The target is 50S ribosomal protein L25 from Pirellulaceae: MIQRELPIKIVFTDAVTRPRKSNQHIKRVRVAGSEDSFPEELRLEADEIADGGTLTIEDLSLPGDLEVVDRRDRDPIITVEMPKKDKRPRHDHRDHDDDDD

The starting antibody Fv, numbered sequentially along each chain: VH: QVQLQQSGAELAKPGASVNLSCKASGYTFTNGFMHWVKQRPGQGLEWIGYISPRRDSTSYNQQFKDKATLTADKSSSTAYMQLSRLTYEDSSVYYCARERALGFGEEGGMAVWGTGTTVTVSS VL: DVLMTQIPLSLPVSLGDQASISCRSSQNLLNYDGNSELEWYLQKPGQSPKLLIYKASNRASGVPDRFSGSGSGTDFTLKISRVEAEDLGVYYCFQSLHKPFTFGSGTKLEIK

Co-folded model of the target and the binder:
């Protein structure tokens, strides 16, 4: 049984608009398993929270028999802030509040 | 504004099954975890387990693994607990409670509770 | 399973008294981020439990500042600086670090 510390890379695909505000709370995790070849990094696709939300350790997909051993499944990895409703000043010269996005 | 509305009281015979519901409103149902908690009459609280609606993944107290089945329906924002092979020991109030997946500066713990569903097992 | 020991089991007080409830866990509750995963709940008669304190010392929204939590690791305390009639009920500590998650046996706050 081997343990390694792996970075977590957050991925937003072209299917979503990349969020403006996010906070990655956990950047690395310790992983244990019997695999001869550990990945160099864990990739976490975050498209489903692009408009706000939090992914946790439970949302990681691990190959083979690998398991995270230094975190709990409910521990947050990344949070995307929900866009605030109607927080911008009124813009007579813009059609939508997303003009700068 | 966040609310958990639990289904009404259940009267069942030993050996039967019941299905308890917990309808969530006022938040994104897939953001967080729905816990279930048992309280026998006049007694303390026991943690049964939780479900993550995003992944349909569950975590159970081993004592309840063969008793309780947790499910969630994202389209109706409703969590369910089925209790099987009921005995008199299962007569209790059952609560659902929401734990938010923590983000920036946000409140932890089981911050919102349903009003409870009383299950009575009687012959 | 992590055993959560609460002392006292019953706490009679007069209105305006300070109250102190102890919770001790059989295992360390410190998470990777340095917070202890210890919560306090109040269940008033005939009601659902209500969150008072999370991560040992953070008051939940709407909880009066007369409630305070302290402690780390295995030893925790809930204090009520001036007990009011609305504070009566059963107080539970709860650990959410080690599965299965466990409640303490409760402390009944009685006004006398």
């Amino acid at each position: 049984m081997i343990q390694r510390e792996l970075p977590i890379k957050i991925v937003f695909t072209d299917a979503v608009t990349r969020p403006r505000k996010s906070n990655q709370h956990i950047k690395r995790v310790r992983v244990a398993g019997s695999e001869d070849s550990f990945p160099e990094e864990l990739r976490l696709e975050a498209d489903e929270i692009a408009d706000g939300g939090t992914l946790t350790i439970e949302d990681l997909s691990l190959p083979g028999d690998l398991e995270v051993v230094d975190r709990r499944d409910r521990d947050p990895i990344i949070t995307v802030e929900m866009p605030k409703k109607d927080k911008r000043p009124r813009h007579d010269h813009r059609d939508h509040d997303d003009d700068d996005d | 504004q966040v609310q958990l509305q639990q289904s009404g009281a259940e009267l069942a015979k030993p050996g039967a099954s019941v299905n308890l519901s917990c309808k969530a409103s006022g938040y994104t149902f897939t953001n967080g975890f729905m816990h279930w908690v048992k309280q026998r009459p006049g007694q303390g609280l026991e943690w049964i387990g939780y479900i993550s609606p995003r992944r349909d993944s569950t975590s159970y107290n081993q004592q309840f693994k063969d008793k309780a089945t947790l499910t969630a329906d994202k389209s109706s924002s409703t969590a369910y607990m089925q209790l099987s092979r009921l005995t008199y020991e299962d007569s209790s109030v059952y609560y659902c409670a929401r734990e938010r997946a923590l983000g920036f500066g946000e409140e932890g713990g089981m911050a919102v509770w349903g009003t409870g569903t009383t299950v009575t097992v009687s012959s | 399973d992590v055993l959560m020991t609460q002392i006292p089991l019953s706490l009679p007080v007069s209105l305006g008294d300070q109250a102190s409830i102890s919770c001790r866990s059989s295992q360390n509750l410190l998470n990777y981020d340095g917070n202890s995963e210890l919560e306090w709940y109040l269940q008033k008669p005939g009601q659902s439990p209500k969150l008072l304190i999370y991560k040992a010392s953070n008051r939940a929204s709407g909880v009066p500042d007369r409630f305070s939590g302290s402690g780390s690791g295995t030893d925790f305390t809930l204090k009520i600086s001036r007990v009011e009639a609305e504070d009566l009920g059963v107080y539970y500590c709860f650990q959410s670090l080690h599965k299965p998650f466990t409640f303490g046996s409760g402390t009944k706050l009685e006004i006398k």

All structures and effects on binding here are computed predictions, not measurements.

## Variant 1

Problem: With the starting design as template, what follows from heavy-chain lysine in place of Arg54, glycine in place of Arg55 and phenylalanine in place of Leu102?

Solution: Predicted affinity is far lower, so the template stays. Lys54 pairs with target Glu48 and Asp59, but Gly55 gives up the arginine's salt bridges to those acids, a plausible cost. Phe102, like the leucine, only grazes the target.

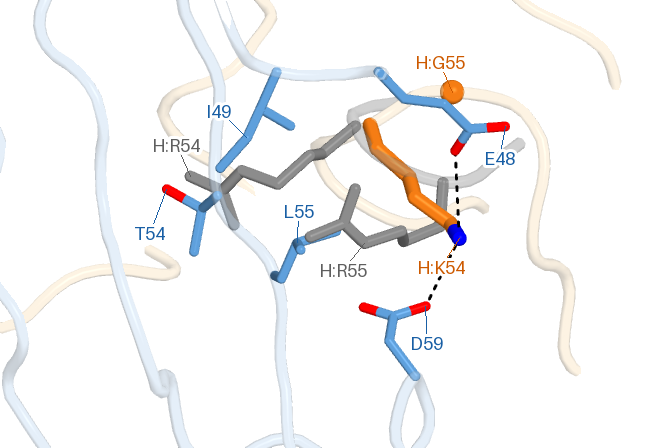
Heavy-chain Lys54 and Gly55 near target Glu48 and Asp59, with the old binder overlaid on the new pose (old side chains gray, new orange, target blue). In every panel, a dashed line is a polar contact in that particular model; the text goes by what most predictions agree on, which may be fewer bonds.

## Variant 2

Problem: What about heavy-chain histidine in place of Ser57 and glutamine in place of Gly103, with light-chain methionine in place of Asn31?

Solution: The calculation disfavors them. His57 keeps the hydrogen bond to target Glu58 and Gln103 reaches target Thr79. Met31 rests against target Arg72 but loses asparagine's hydrogen bond to target Asp75, which may offset those gains.

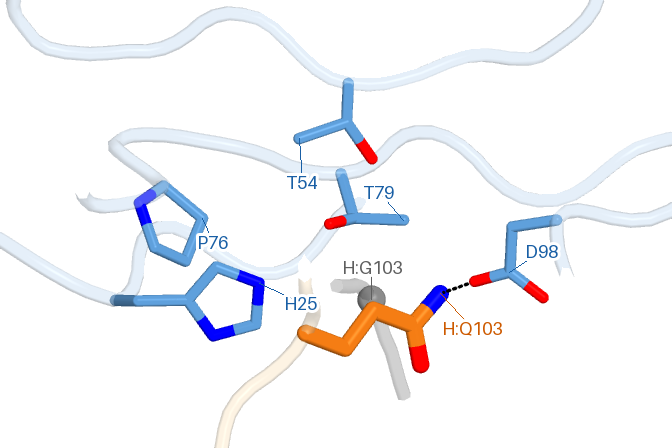
Heavy-chain Gln103 near target Thr54 and Thr79.

## Variant 3

Problem: How does heavy-chain glutamine in place of Gly103 fare with light-chain tryptophan in place of Glu37 and glutamine in place of Leu97?

Solution: This variant ranks lower. Gln103 again meets target Thr79, while Trp37 and Gln97 lie against target Arg72. Light-chain Asp33 now sits near target Asp75, possibly a source of repulsion.

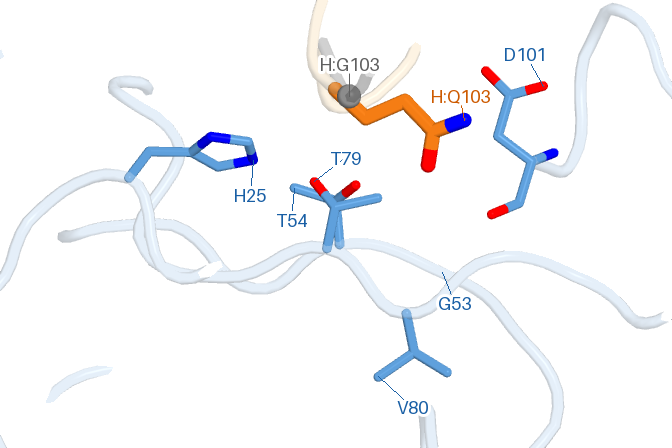
Heavy-chain Gln103 beside target His25 and Thr79.

## Variant 4

Problem: What comes of heavy-chain lysine in place of Arg54 and valine in place of Ala101, with light-chain arginine in place of Tyr32?

Solution: The variant comes out ahead in the prediction and becomes the template. In a shifted pose, Arg32 forms salt bridges with target Glu5 and Asp70, where tyrosine offered only packing nearby, and light-chain Asp33 pairs with target Arg71. Lys54 bridges target Glu48 and Asp59, and Val101 reaches Thr56 as well as Thr54 on the target. Better charge matching is a likely reason, though no edit is isolated.

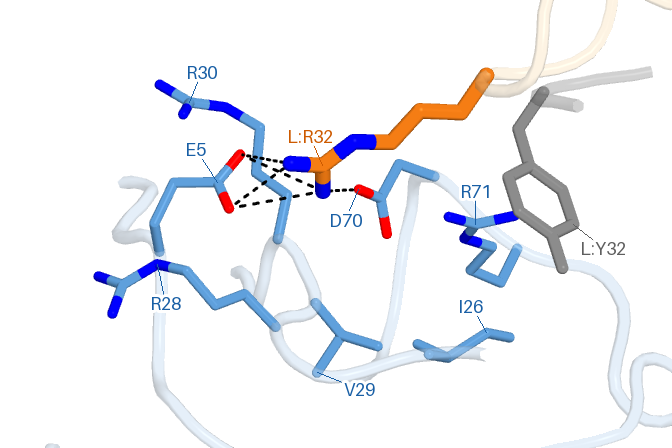
Light-chain Arg32 among target Glu5, Asp70 and Arg71.

## Variant 5

Problem: What happens with heavy-chain tryptophan in place of Tyr50, plus light-chain histidine in place of Leu97 and tyrosine in place of Phe101?

Solution: The calculation strongly disfavors this. Trp50 lacks the hydroxyl for bonding to target Asp73 and leaves target Arg74, while His97 loses hold of target Arg72. A new hydrogen bond from Tyr101 to Arg74 apparently cannot compensate.

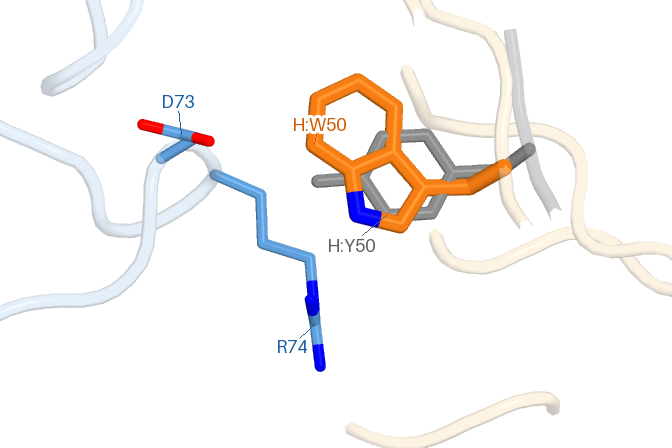
Heavy-chain Trp50 beside target Asp73 and Arg74.

## Variant 6

Problem: Where does the design stand with heavy-chain lysine in place of Arg55, tyrosine in place of Glu99 and asparagine in place of Phe104?

Solution: It falls behind in the prediction. The pose shifts, Lys55 misses the salt bridge to target Asp59, and Asn104 leaves target Asn23. Tyr99 trades a salt bridge to target Arg74 for a hydrogen bond, probably a weaker link, although heavy-chain Glu107 now pairs with that arginine.

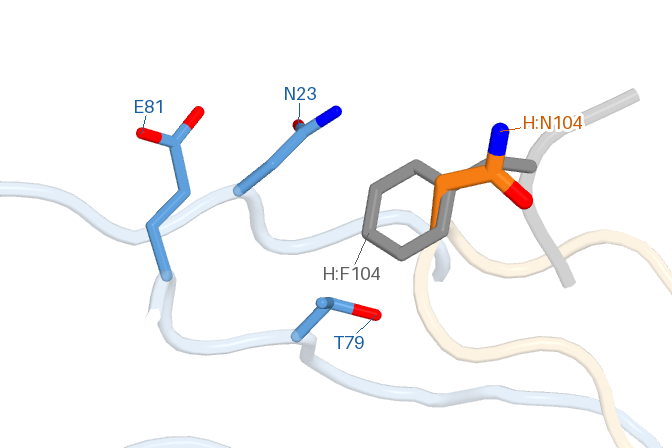
Heavy-chain Asn104 near target Asn23 and Thr79.

## Variant 7

Problem: What is the effect of heavy-chain leucine in place of Glu99, phenylalanine in place of Leu102 and alanine in place of Gly103?

Solution: The variant ranks far lower, and its pose is too uncertain to read contacts from. Leu102 and Gly103 only skimmed the target, so removing Glu99's charge beside target Arg74 is the natural suspect.

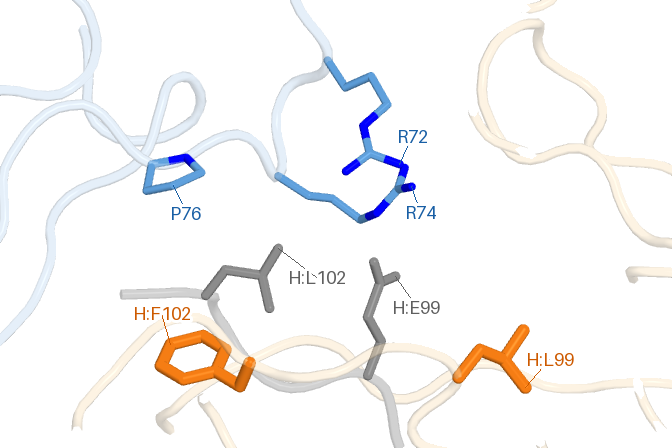
Heavy-chain Leu99 and Phe102 laid onto the template's pose, near target Arg74 and Pro76.

## Variant 8

Problem: How about heavy-chain leucine in place of Phe33 and arginine in place of Glu99, with light-chain arginine in place of Ser96?

Solution: Predicted affinity drops sharply, and no reliable pose emerges. Phe33 lay against target Glu58 and Arg74, Glu99 paired with Arg74, and Ser96 hydrogen-bonded to target Arg72 and Arg74. Added arginines would be expected to repel this positive loop.

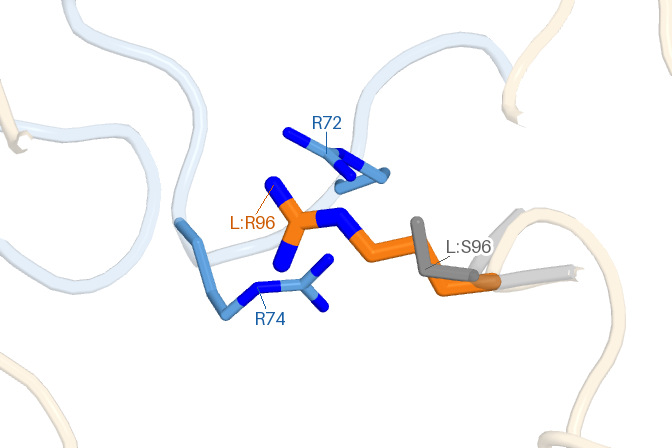
Light-chain Arg96 laid onto the template's pose, beside target Arg72 and Arg74.

## Variant 9

Problem: What results from heavy-chain tryptophan in place of Leu102, with light-chain lysine in place of both Arg32 and Glu37?

Solution: The edits are predicted to impair binding severely. Lys32 preserves the arginine's contacts and Trp102 stays marginal. Lys37, however, turns a salt bridge with target Arg72 into a meeting of positive charges, the likeliest cause.

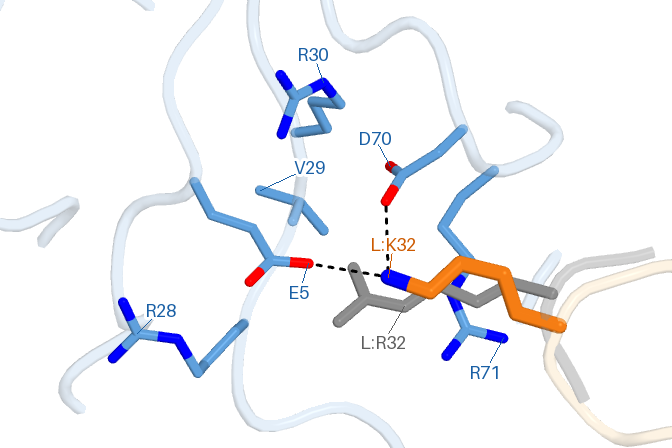
Light-chain Lys32 near target Glu5, Asp70 and Arg71.

## Variant 10

Problem: What follows from heavy-chain serine in place of Glu99 and isoleucine in place of Phe104, with light-chain leucine in place of Arg32?

Solution: The variant comes out far behind in the prediction. Ser99 loses the salt bridge to target Arg74, Leu32 loses those to target Glu5 and Asp70, and Ile104 has no lasting contact. Light-chain Glu39 reaches Arg74 in the altered pose, seemingly an inadequate substitute.

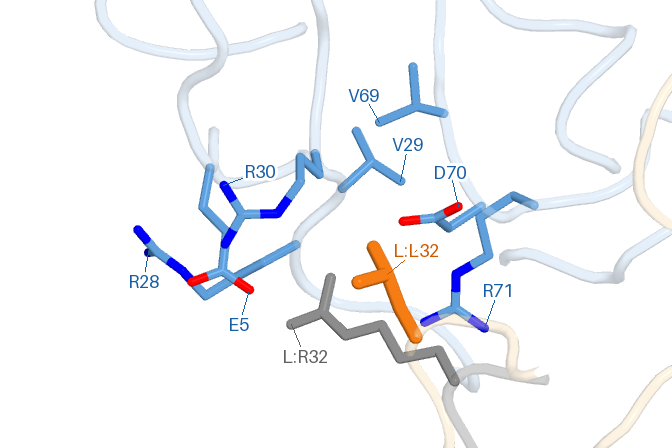
Light-chain Leu32 beside target Val69, Asp70 and Arg71.

## Variant 11

Problem: What about heavy-chain leucine in place of Ser52 and threonine in place of Phe104, with light-chain leucine in place of Arg32?

Solution: This ranks lower. Leu52 touches target Glu58 without serine's hydrogen bond, and Leu32 cannot pair with the target's acids. As the pose moves, light-chain Asp33 also parts from target Arg71. These losses probably outweigh Thr104's hydrogen bond to target His25.

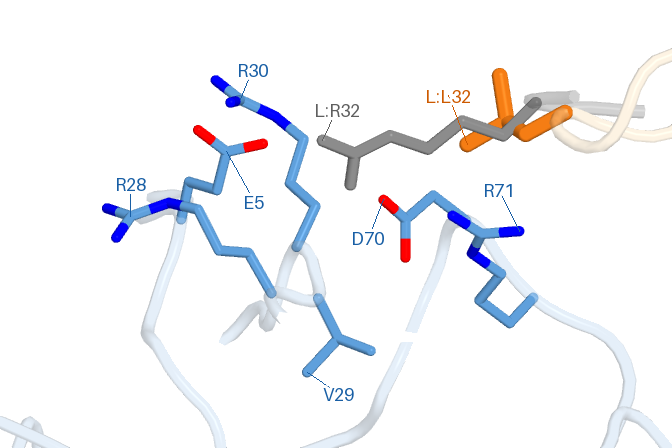
Light-chain Leu32 near target Glu5, Asp70 and Arg71.

## Variant 12

Problem: How do heavy-chain lysine in place of Arg55 and proline in place of Val101 fare with light-chain glutamate in place of Asp33?

Solution: They are heavily disfavored by the calculation. Glu33 keeps the pairing with target Arg71, but Pro101 loses target Thr54 and Lys55 again misses target Asp59. Positive charge alone seems insufficient at position 55, where arginine's longer reach may matter.

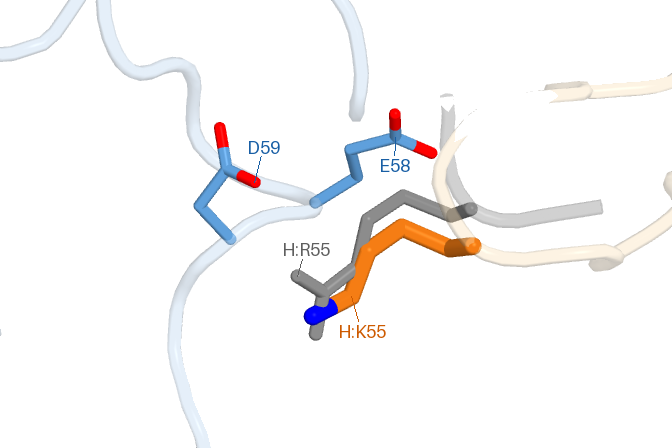
Heavy-chain Lys55 beside target Glu58 and Asp59.

## Variant 13

Problem: What comes of heavy-chain serine in place of Arg55, with light-chain aspartate in place of Arg32 and histidine in place of Lys99?

Solution: Predicted affinity is much lower, and the binder cannot be placed with confidence. Each replaced residue paired with target acids: Arg55 with Asp59, Arg32 with Glu5 and Asp70, and Lys99 with Asp73. Aspartate at position 32 would presumably repel the arginine's former partners.

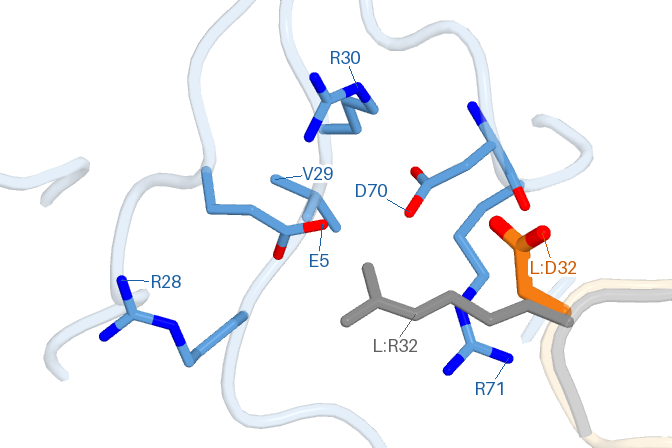
Light-chain Asp32 laid onto the template's pose, near target Glu5 and Asp70.

## Variant 14

Problem: What happens with heavy-chain isoleucine in place of Arg55 and aspartate in place of Phe104, plus light-chain serine in place of Arg32?

Solution: The calculation disfavors the variant. The pose shifts, and Asp104 merely brushes target His25. Ser32 hydrogen-bonds to the backbone of target Asp70 and Ile55 rests on target Glu58, but neither replaces the arginines' salt bridges, which likely explains the decline.

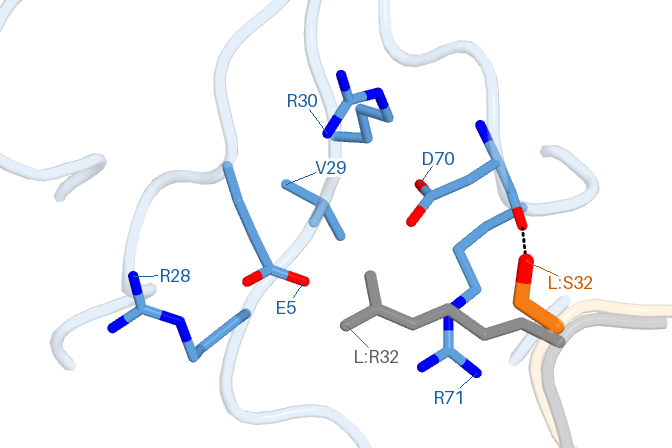
Light-chain Ser32 beside target Asp70 and Arg71.

## Variant 15

Problem: What is the effect of heavy-chain alanine in place of Val101, with light-chain tyrosine in place of both Arg32 and Glu37?

Solution: Binding is predicted to weaken. Ala101 and Tyr32 restore starting residues, yet neither holds the target steadily in the shifted pose, and Tyr37 touches target Arg72 without a salt bridge. This supports a role for Val101 or Arg32, though the edit at 37 clouds the comparison.

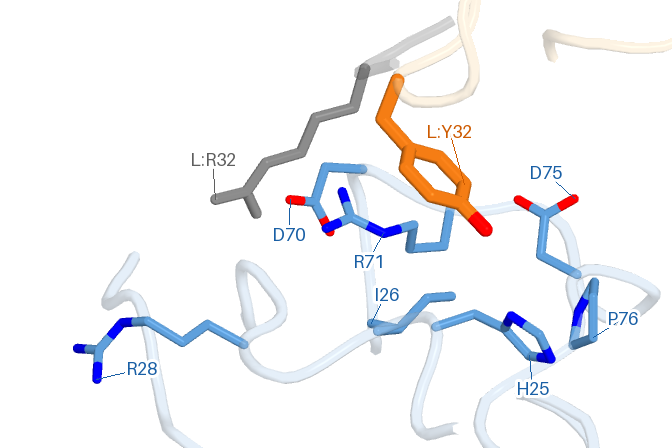
Light-chain Tyr32 near target Ile26, Asp70 and Arg71.

## Variant 16

Problem: How about heavy-chain glutamate in place of Gly108, with light-chain leucine in place of Glu37 and arginine in place of Phe101?

Solution: The variant ranks higher and becomes the template. Where glycine made no steady contact, Glu108 bridges target Arg72 and Arg74. Leu37 keeps the packing against Arg72, shedding both the salt bridge and a like-charge approach to target Asp75, while Arg101 only grazes the target's arginines. In the new pose, the backbone of heavy-chain Arg100 bonds to Arg74, though light-chain Arg32 loses its pairing with target Asp70. Glu108 plausibly drives the gain, but is not tested alone.

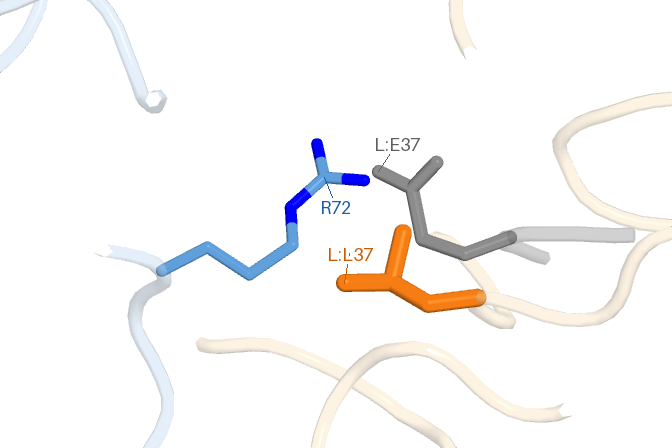
Light-chain Leu37 against target Arg72.

## Variant 17

Problem: What results from heavy-chain leucine in place of Arg100 and aspartate in place of Ala111, with light-chain lysine in place of Leu97?

Solution: These edits are favored by the calculation and enter the template. Leu100 retains the backbone bond to target Arg74, Asp111 makes no steady contact, and Lys97 gives up leucine's packing on target Asp70, so direct contacts explain little. The benefit may be indirect: heavy-chain Leu102's backbone bonds to target Thr54 and light-chain Arg32 regains its bridge to Asp70, although light-chain Lys99 loses target Asp73.

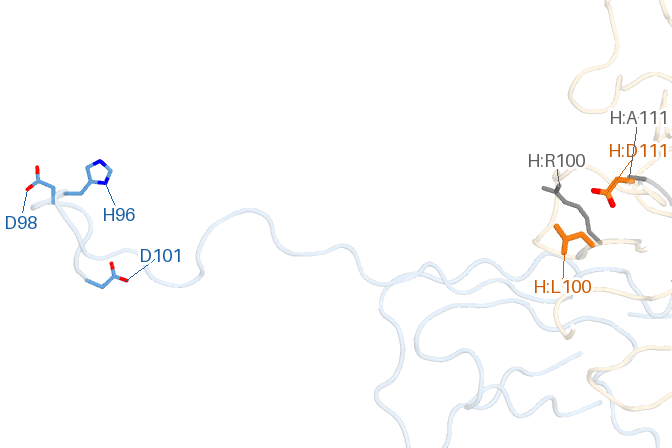
Heavy-chain Leu100 and Asp111, with target His96, Asp98 and Asp101.

## Variant 18

Problem: What follows from heavy-chain phenylalanine in place of Tyr50, isoleucine in place of Phe104 and aspartate in place of Glu108?

Solution: Predicted affinity is lower. Without the hydroxyl, Phe50 loses target Asp73. The shorter Asp108 still bridges target Arg72 and Arg74 but no longer lies against Arg74. Either loss could matter, whereas Ile104 preserves the contact with target His25.

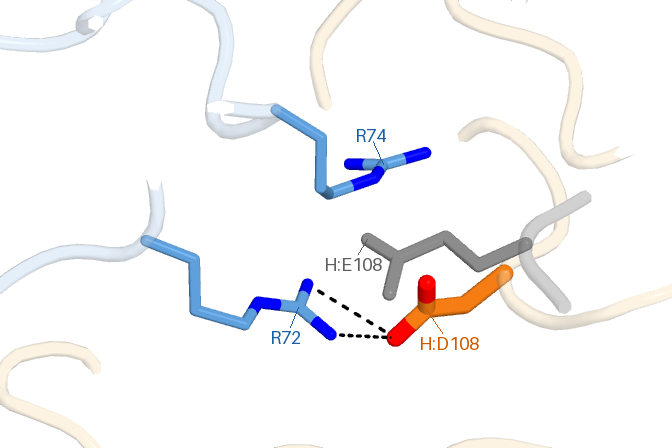
Heavy-chain Asp108 beside target Arg72 and Arg74.

## What the predictions favor

The best design is variant 17, which also carries the edits of variants 4 and 16. It ranks far above the start, with a confidently predicted interface: VH: QVQLQQSGAELAKPGASVNLSCKASGYTFTNGFMHWVKQRPGQGLEWIGYISPKRDSTSYNQQFKDKATLTADKSSSTAYMQLSRLTYEDSSVYYCARELVLGFGEEEGMDVWGTGTTVTVSS VL: DVLMTQIPLSLPVSLGDQASISCRSSQNLLNRDGNSLLEWYLQKPGQSPKLLIYKASNRASGVPDRFSGSGSGTDFTLKISRVEAEDLGVYYCFQSKHKPRTFGSGTKLEIK

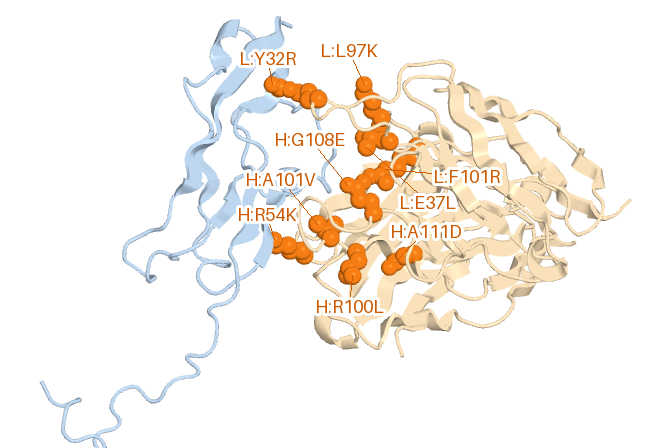
The final complex, target pale blue and binder pale orange, with side chains that differ from the start as orange spheres.

The predictions favor matching charge patch by patch, with the caveat that edits always came in groups. The target's Arg72 and Arg74 are best met by heavy-chain glutamates at 99 and 108, with packing from heavy-chain Phe33 and Val101 and light-chain Leu37. Target Asp73 suits the hydroxyl of heavy-chain Tyr50.

Target Glu48 and Asp59 call for heavy-chain Lys54 and Arg55, and target Glu58 for small hydrogen-bonding side chains such as heavy-chain Ser52 and Ser57. Target Glu5 and Asp70 suit light-chain Arg32, with Asp33 alongside to meet target Arg71.

The predictions argue against replacing heavy-chain Tyr50, Arg55 or Glu99, even conservatively at 50 and 55, and against removing the positive charge at light-chain 32. Also best avoided are positive side chains at heavy-chain 99 or light-chain 37 and 96, facing the target's arginine loop, although one is tolerated at light-chain 101.